Student: What is the starting design, and how does it sit on its target?

The target is a Rap1a immunity protein domain-containing protein from Rhodopseudomonas palustris: MELIVTTNREILMRLYIALSLLGVFNFANPVLAGSEFTGNELLVACNSSDEMVKLVCRKYIAGIAQGMRIGISIAGKNGDCLPDQATETQLTRIAVKFMTEAPEHLHYPAAPIVALGLRSVFKCPTQ

The binder is a nanobody: QVQLQESGGGLVQAGGSLRLSCAKSGRNSRTLAVGWFRQAPGKEREFVAAIIAPGDSPNYADSVKGRFTILRDKGMNTAYLQMNSLEPEDTAVYYCAAVLLDEDGRVIATFWGQGTQVTVSS

A model of the two together, with the target as the first chain:
Amino acid sequence: MELIVTTNREILMRLYIALSLLGVFNFANPVLAGSEFTGNELLVACNSSDEMVKLVCRKYIAGIAQGMRIGISIAGKNGDCLPDQATETQLTRIAVKFMTEAPEHLHYPAAPIVALGLRSVFKCPTQ
Amino acid sequence: QVQLQESGGGLVQAGGSLRLSCAKSGRNSRTLAVGWFRQAPGKEREFVAAIIAPGDSPNYADSVKGRFTILRDKGMNTAYLQMNSLEPEDTAVYYCAAVLLDEDGRVIATFWGQGTQVTVSS
């Protein structure tokens, strides 16, 4: 059982509202809502020499990329802003570079940071 | 400290089923991933299955897709590997592994159980 900390409720609500326009992931899996990565935690995982820890990094970033594709498709935009041929490894390297070069925001949740990094490279529609 | 303990191994005939359990105990920590690896005699340890906690997405090695199912309880304190349609090639020591974030939020490391033997007779 995870307790939701109420002191950051407005910040979390604004993030959830922004992400809910991309799909139903926040509503469909409420037990996972409290299992957030920060950017700092994700970057540590991505830079680990431990292969299972690196797998966590790669699959997390791949999941964000998939959420971006689904969200763009639902909004009726040209939904293929991420190249079909971009591998999980390539997407991971892009996200890691972005987080490494912009450490001032890594205390925030990792998902929007990763999405911003990928969007900044591939010129994805914002809405 | 944190300990992982596997159970449920044993001897089974080809075509049979087993369910492995992995229980986490000890220090309070967040589980970011839990999974199973196996090592047959004379071979390197190989990945079998894992759940990544953010997203709760199961991942499987190609050799076990469709036959094995990884499950976890809500608290991430226990993970299960349901193994169906077992073949002699599945004979190995099965290890539970978990990626944990400790209480200070700084250290992400993989912890391993001691293993449980699965033997599939032809």

Tutor: Every structure and binding outcome here is predicted, with nothing measured. Numbering runs sequentially along each chain, without an antibody scheme.

The nanobody lies against a mostly helical surface. In CDR3, V99 rests on target M52, V53 and V56, L101 and I108 meet target E41, and T110 hydrogen-bonds to target D50. CDR2 covers target V56, K59 and Y60, while framework F37 and F47 touch target M52 and L55. In CDR1, L32 meets the target's own F37, and R30 bonds to the backbone of target E36.

Student: Are N28→G and V34→I in the binder worth making?

Tutor: Probably, yes. A gain in binding is predicted, and this design becomes the current lead. In CDR1, position 28 has no lasting target contact either way, and position 34 only grazes target M52. Binder L32 picks up target V56, while I108 loses target E41. The contacts don't single out either mutation.

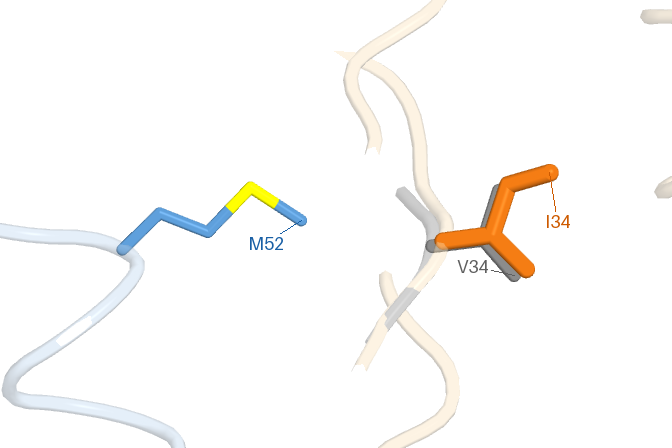
V34→I beside target M52, with the old side chain gray, the new one orange and the target blue. Only one of the repeated predictions is pictured each time, with dashes for its possible hydrogen bonds; the text goes by what most predictions agree on, which may be fewer bonds.

Student: Briefly, what do S29→Y, S57→A and G105→T do?

Tutor: They improve predicted binding, so all three carry forward. None of the new side chains holds a steady target contact. However, binder R106 gains a salt bridge with target E41, and I108 returns to E41 while leaving target A45. Threonine, less flexible than glycine, may help position neighbouring R106, but the credit belongs to the group.

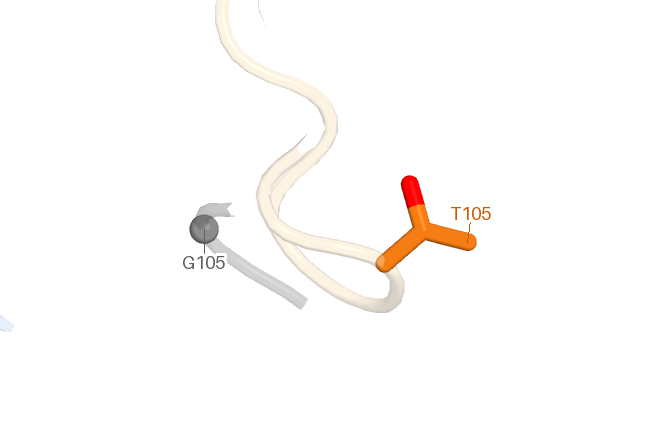
G105→T, with no target residue close enough to draw.

Student: Imagine the current lead with only L101→R. How would its affinity compare?

Tutor: It is predicted to be lower. Leucine lies against target E41, and arginine forms a salt bridge with it. That sounds attractive, but binder R106 already pairs with E41. A second positive charge may add too little to repay the lost hydrophobic packing.

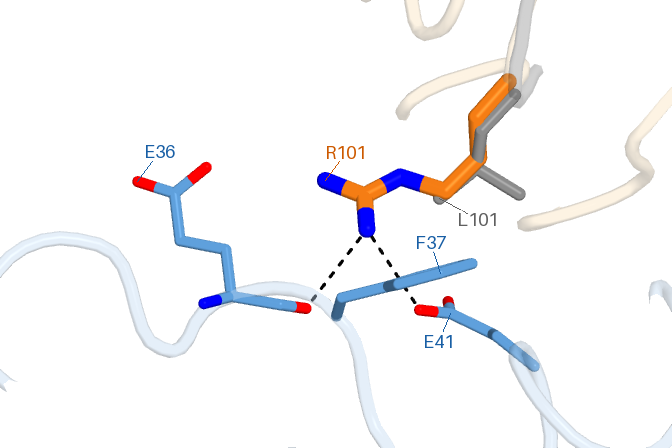
L101→R with target E36, F37 and E41.

Student: What consequence do I52→L and A109→L have?

Tutor: Modelled binding becomes much weaker, and no reliable pose emerges. In the current lead, I52 fits against target V56 and K59, and A109 just brushes target V53. Different branching at 52 or extra bulk at 109 could be responsible.

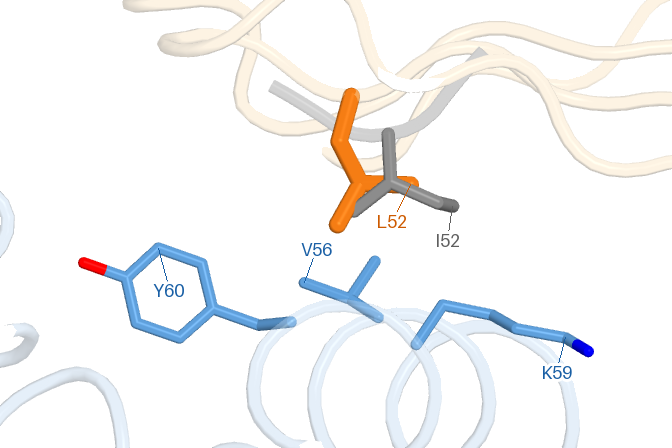
I52→L with target V56, K59 and Y60.

Student: Would R30→K with T110→I be worthwhile?

Tutor: Probably not; binding is predicted to fall sharply, leaving the pose uncertain. R30 bonds to the backbone of target S35 and leans on E36, while T110 bonds to target D50 and touches M52. Lysine keeps the charge with less reach, whereas isoleucine has no hydroxyl to offer.

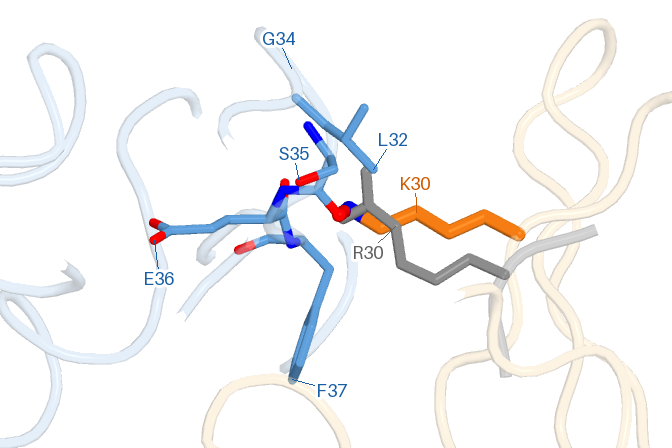
R30→K with target L32, G34, S35, E36 and F37.

Student: And T110→I alone?

Tutor: It severely impairs predicted binding, again without a dependable pose. This mutation is therefore enough to cause such a drop, and R30→K remains unjudged. Isoleucine branches like threonine but cannot donate a side-chain hydrogen bond, which suggests that target D50 needs a polar partner.

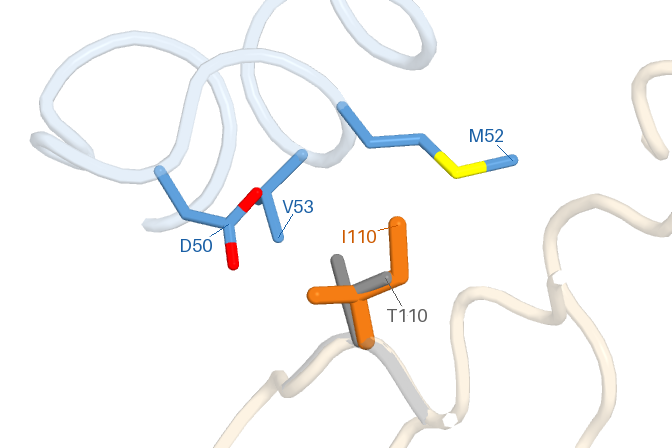
T110→I with target D50, M52 and V53.

Student: How would a version with R30→Y, A98→S and A109→T compare?

Tutor: Its expected affinity is roughly unchanged, so the current lead stays. Tyrosine gives up the arginine's contacts with target S35 and E36. Position 98 still grazes target M52, and 109 loses its faint touch on target V53. R30's bond seems dispensable, unless the other mutations compensate.

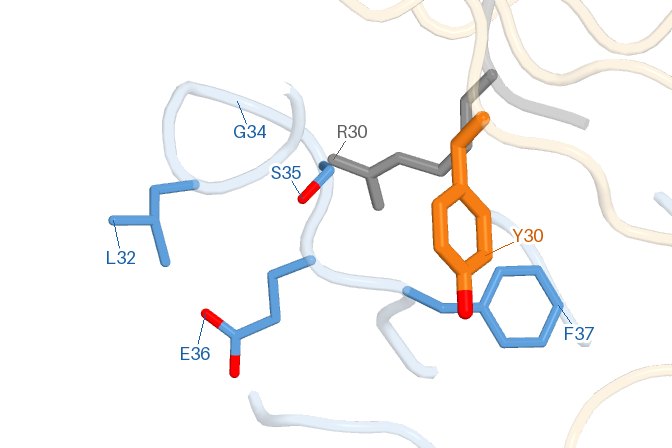
R30→Y with target L32, G34, S35, E36 and F37.

Student: What happens with G35→D, A98→V and T110→Q?

Tutor: Predicted binding becomes far weaker, and the binder cannot be placed with confidence. Small G35 and A98 sit at the edge of target M52, so larger residues may crowd the area, with aspartate adding charge near a hydrophobic side chain. Glutamine can donate hydrogen bonds but may be too long to reproduce T110's bond to target D50. These possibilities can't be separated.

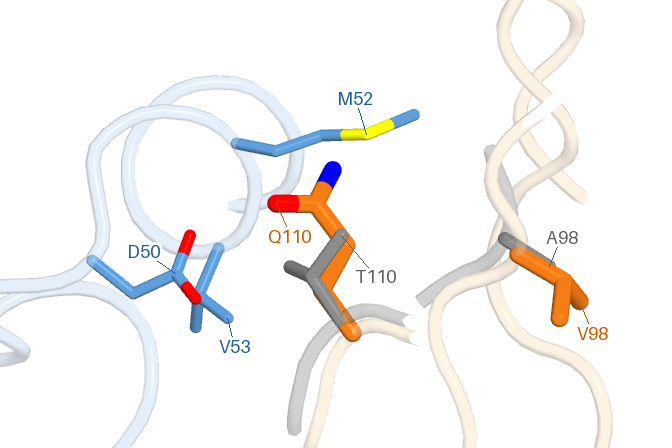
T110→Q and A98→V with target D50, M52 and V53.

Student: Is it worth trying L32→I with I52→Y?

Tutor: Probably not; a loss of binding is predicted. Position 32 keeps target F37 and adds V56, and tyrosine meets target V56 and K59 just as isoleucine does. The contacts don't explain the decline, though either new shape might fit less comfortably.

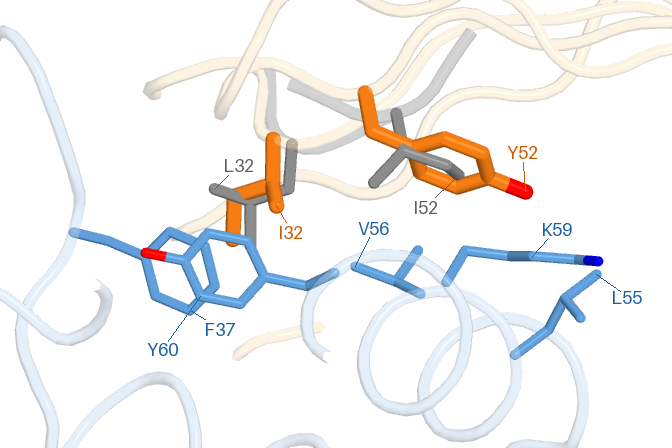
I52→Y and L32→I with target F37, L55, V56, K59 and Y60.

Student: In short, L32→Y and binding?

Tutor: The model says it impairs it. Tyrosine retains leucine's contact with target F37 and adds a hydrogen bond to target E41. But the pose shifts, and binder R30 loses the backbone of target S35. The larger ring may fit only by displacing the binder.

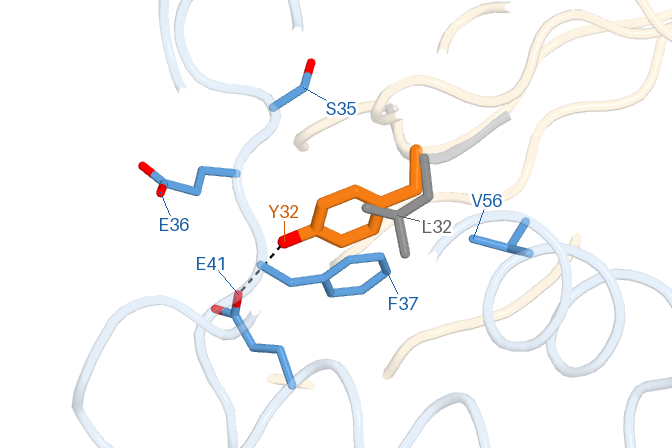
L32→Y with target S35, E36, F37, E41 and V56.

Student: Suppose the only difference is P58→T. How does affinity compare?

Tutor: It is predicted to be higher, making this the current lead. Proline has no steady target contact, and threonine only skims target K59, which explains little. Removing proline's backbone constraint may let CDR2 settle better.

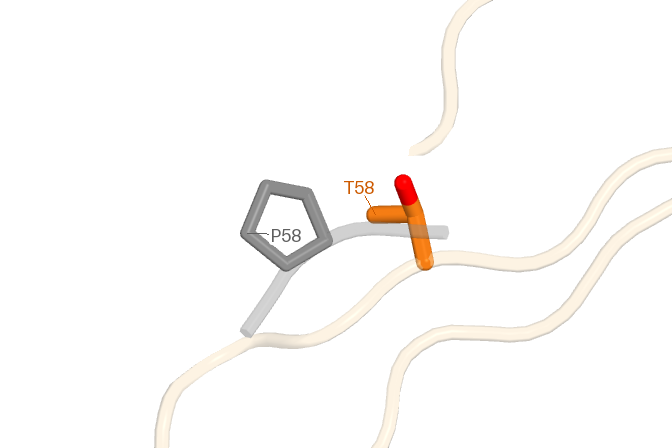
P58→T, with no target residue close enough to draw.

Student: What follows from V99→L and I108→L?

Tutor: Computed binding becomes much weaker, with no trustworthy pose. V99 nestles among target M52, V53 and V56, and I108 lies on target E41 and V53. Both branch close to the backbone, while leucine branches farther out. Shape seems to matter beyond hydrophobicity, at one position or both.

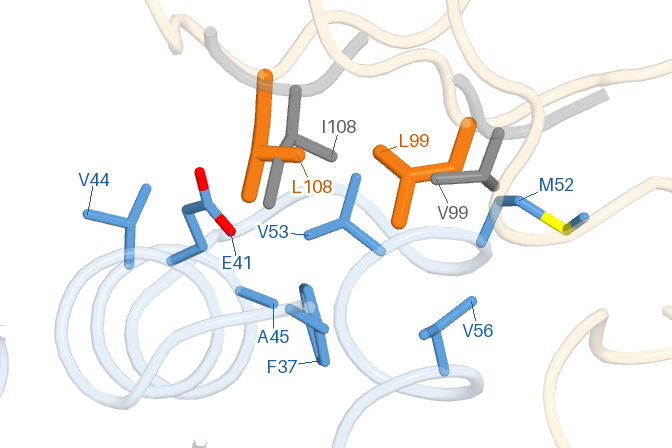
V99→L and I108→L with target F37, E41, V44, A45, M52, V53 and V56.

Student: Is T110→I worthwhile now that the current lead carries T58?

Tutor: Probably not; a large fall is predicted here too. This time there is a pose, though a shifted one. Isoleucine presses against target D50 and M52 in place of threonine's hydrogen bond to D50. Binder R106 adds packing on target E41, but I108 loses target V53. Putting a nonpolar group against an unpartnered carboxylate is the likely cost.

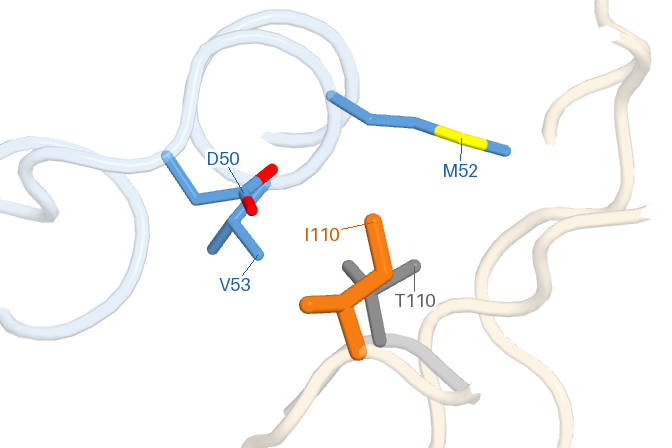
T110→I with target D50, M52 and V53.

Student: Briefly, what about R106→F with I108→L?

Tutor: They greatly impair predicted binding, and no convincing pose remains. Phenylalanine cannot make R106's salt bridge with target E41, and leucine reshapes the side chain lying on target E41 and V53. I108→L features in both this drop and the one with V99→L, so it is suspect, but neither design isolates it.

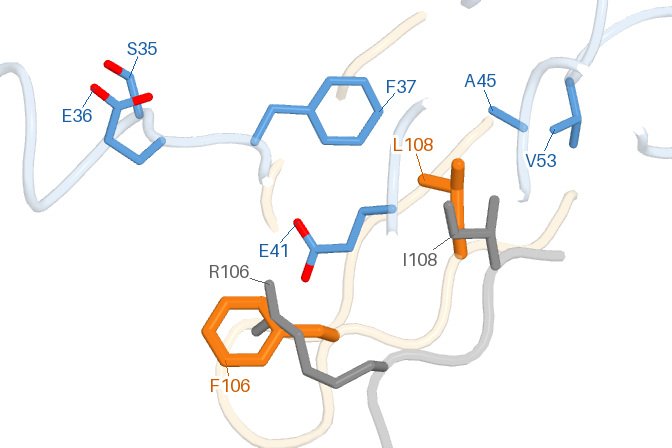
I108→L and R106→F with target S35, E36, F37, E41, A45 and V53.

Student: Picture the current lead with just P54→L. How would it compare?

Tutor: Comparable affinity is expected, and the mutation isn't kept. Leucine preserves proline's contact with target Y60 and also reaches target I64, while binder R106 gains packing on target E41. This spot appears to accept a larger hydrophobic residue without rewarding it.

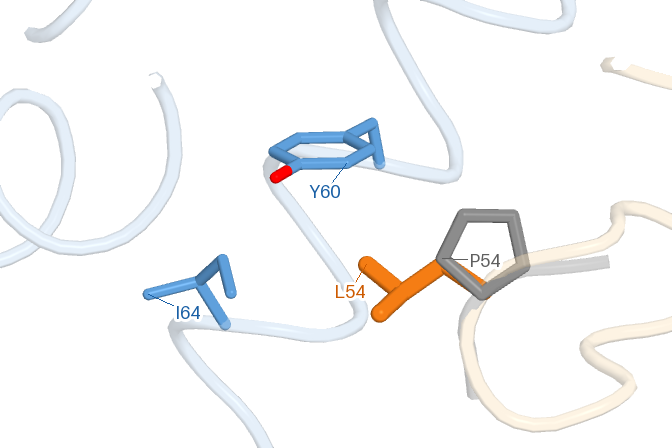
P54→L with target Y60 and I64.

Student: What consequence does L32→H have?

Tutor: Binding becomes far weaker in the prediction. Histidine touches target F37 and V56, as leucine does in the current lead, but binder I52 loses target V56. A flat, polar ring probably suits this hydrophobic patch poorly. Together with tyrosine's result, that argues against polar rings here.

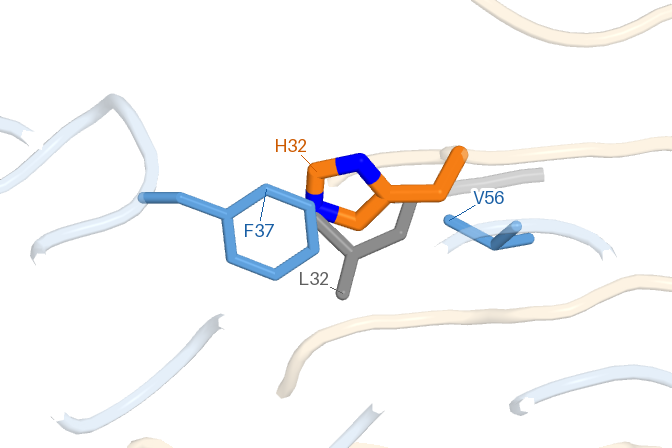
L32→H with target F37 and V56.

Student: Is A97→Q worth making?

Tutor: Probably, yes. Binding is predicted to strengthen, and the mutation is kept. Alanine simply rests on target M52; glutamine retains that contact and reaches target D50 with a hydrogen bond. Binder T110 gives up its own bond to D50, and R106 adds packing on target E41. Unlike with T110→I, the aspartate still has a partner, and apparently a better placed one.

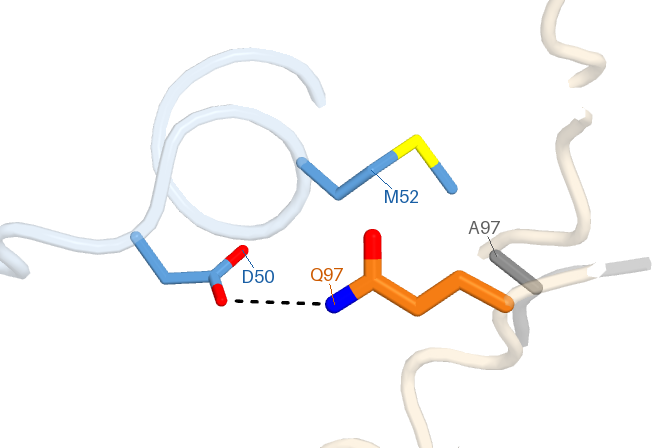
A97→Q with target D50 and M52.

Student: Which design is best overall?

Tutor: That one, with far better predicted binding than the start and a confidently modelled interface. It carries N28→G, S29→Y, V34→I, S57→A, P58→T, A97→Q and G105→T.

Its sequence is: QVQLQESGGGLVQAGGSLRLSCAKSGRGYRTLAIGWFRQAPGKEREFVAAIIAPGDATNYADSVKGRFTILRDKGMNTAYLQMNSLEPEDTAVYYCQAVLLDEDTRVIATFWGQGTQVTVSS

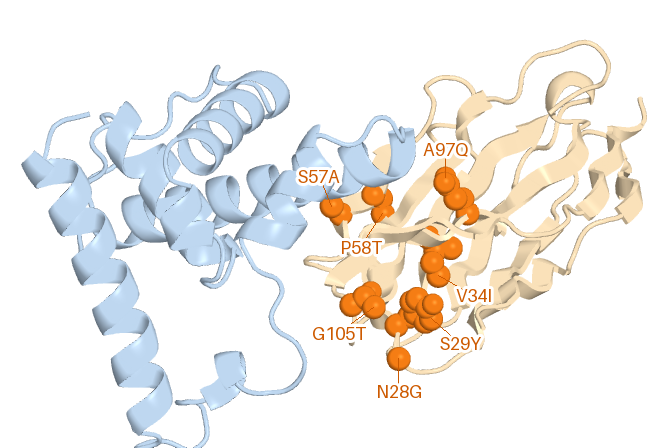
The whole final complex, with the target pale blue, the binder pale orange and side chains that differ from the start as orange spheres.

Student: So what does this target want from a binder?

Tutor: The predictions favor a close hydrophobic fit over target F37, M52, V53, L55 and V56. Binder L32, I52, V99 and I108 supply it, helped by framework F37 and F47. Leucine is preferred to tyrosine or histidine at 32. The branching of I52, V99 and I108 looks worth preserving, though they change only in combinations.

Beside that patch, the predictions favor a hydrogen-bond donor for target D50, best supplied by binder Q97, with T110 retained. Target E41 is well served by a salt bridge from binder R106 and nonpolar packing from L101 and I108. Binder position 58 does better with threonine than proline, while 54 and probably 30 are more forgiving.

They disfavor isoleucine at binder 110, arginine at 101 and, less certainly, added bulk at 35 and 98 near target M52. An extra contact is no guarantee of better predicted binding, especially when it disturbs the existing fit.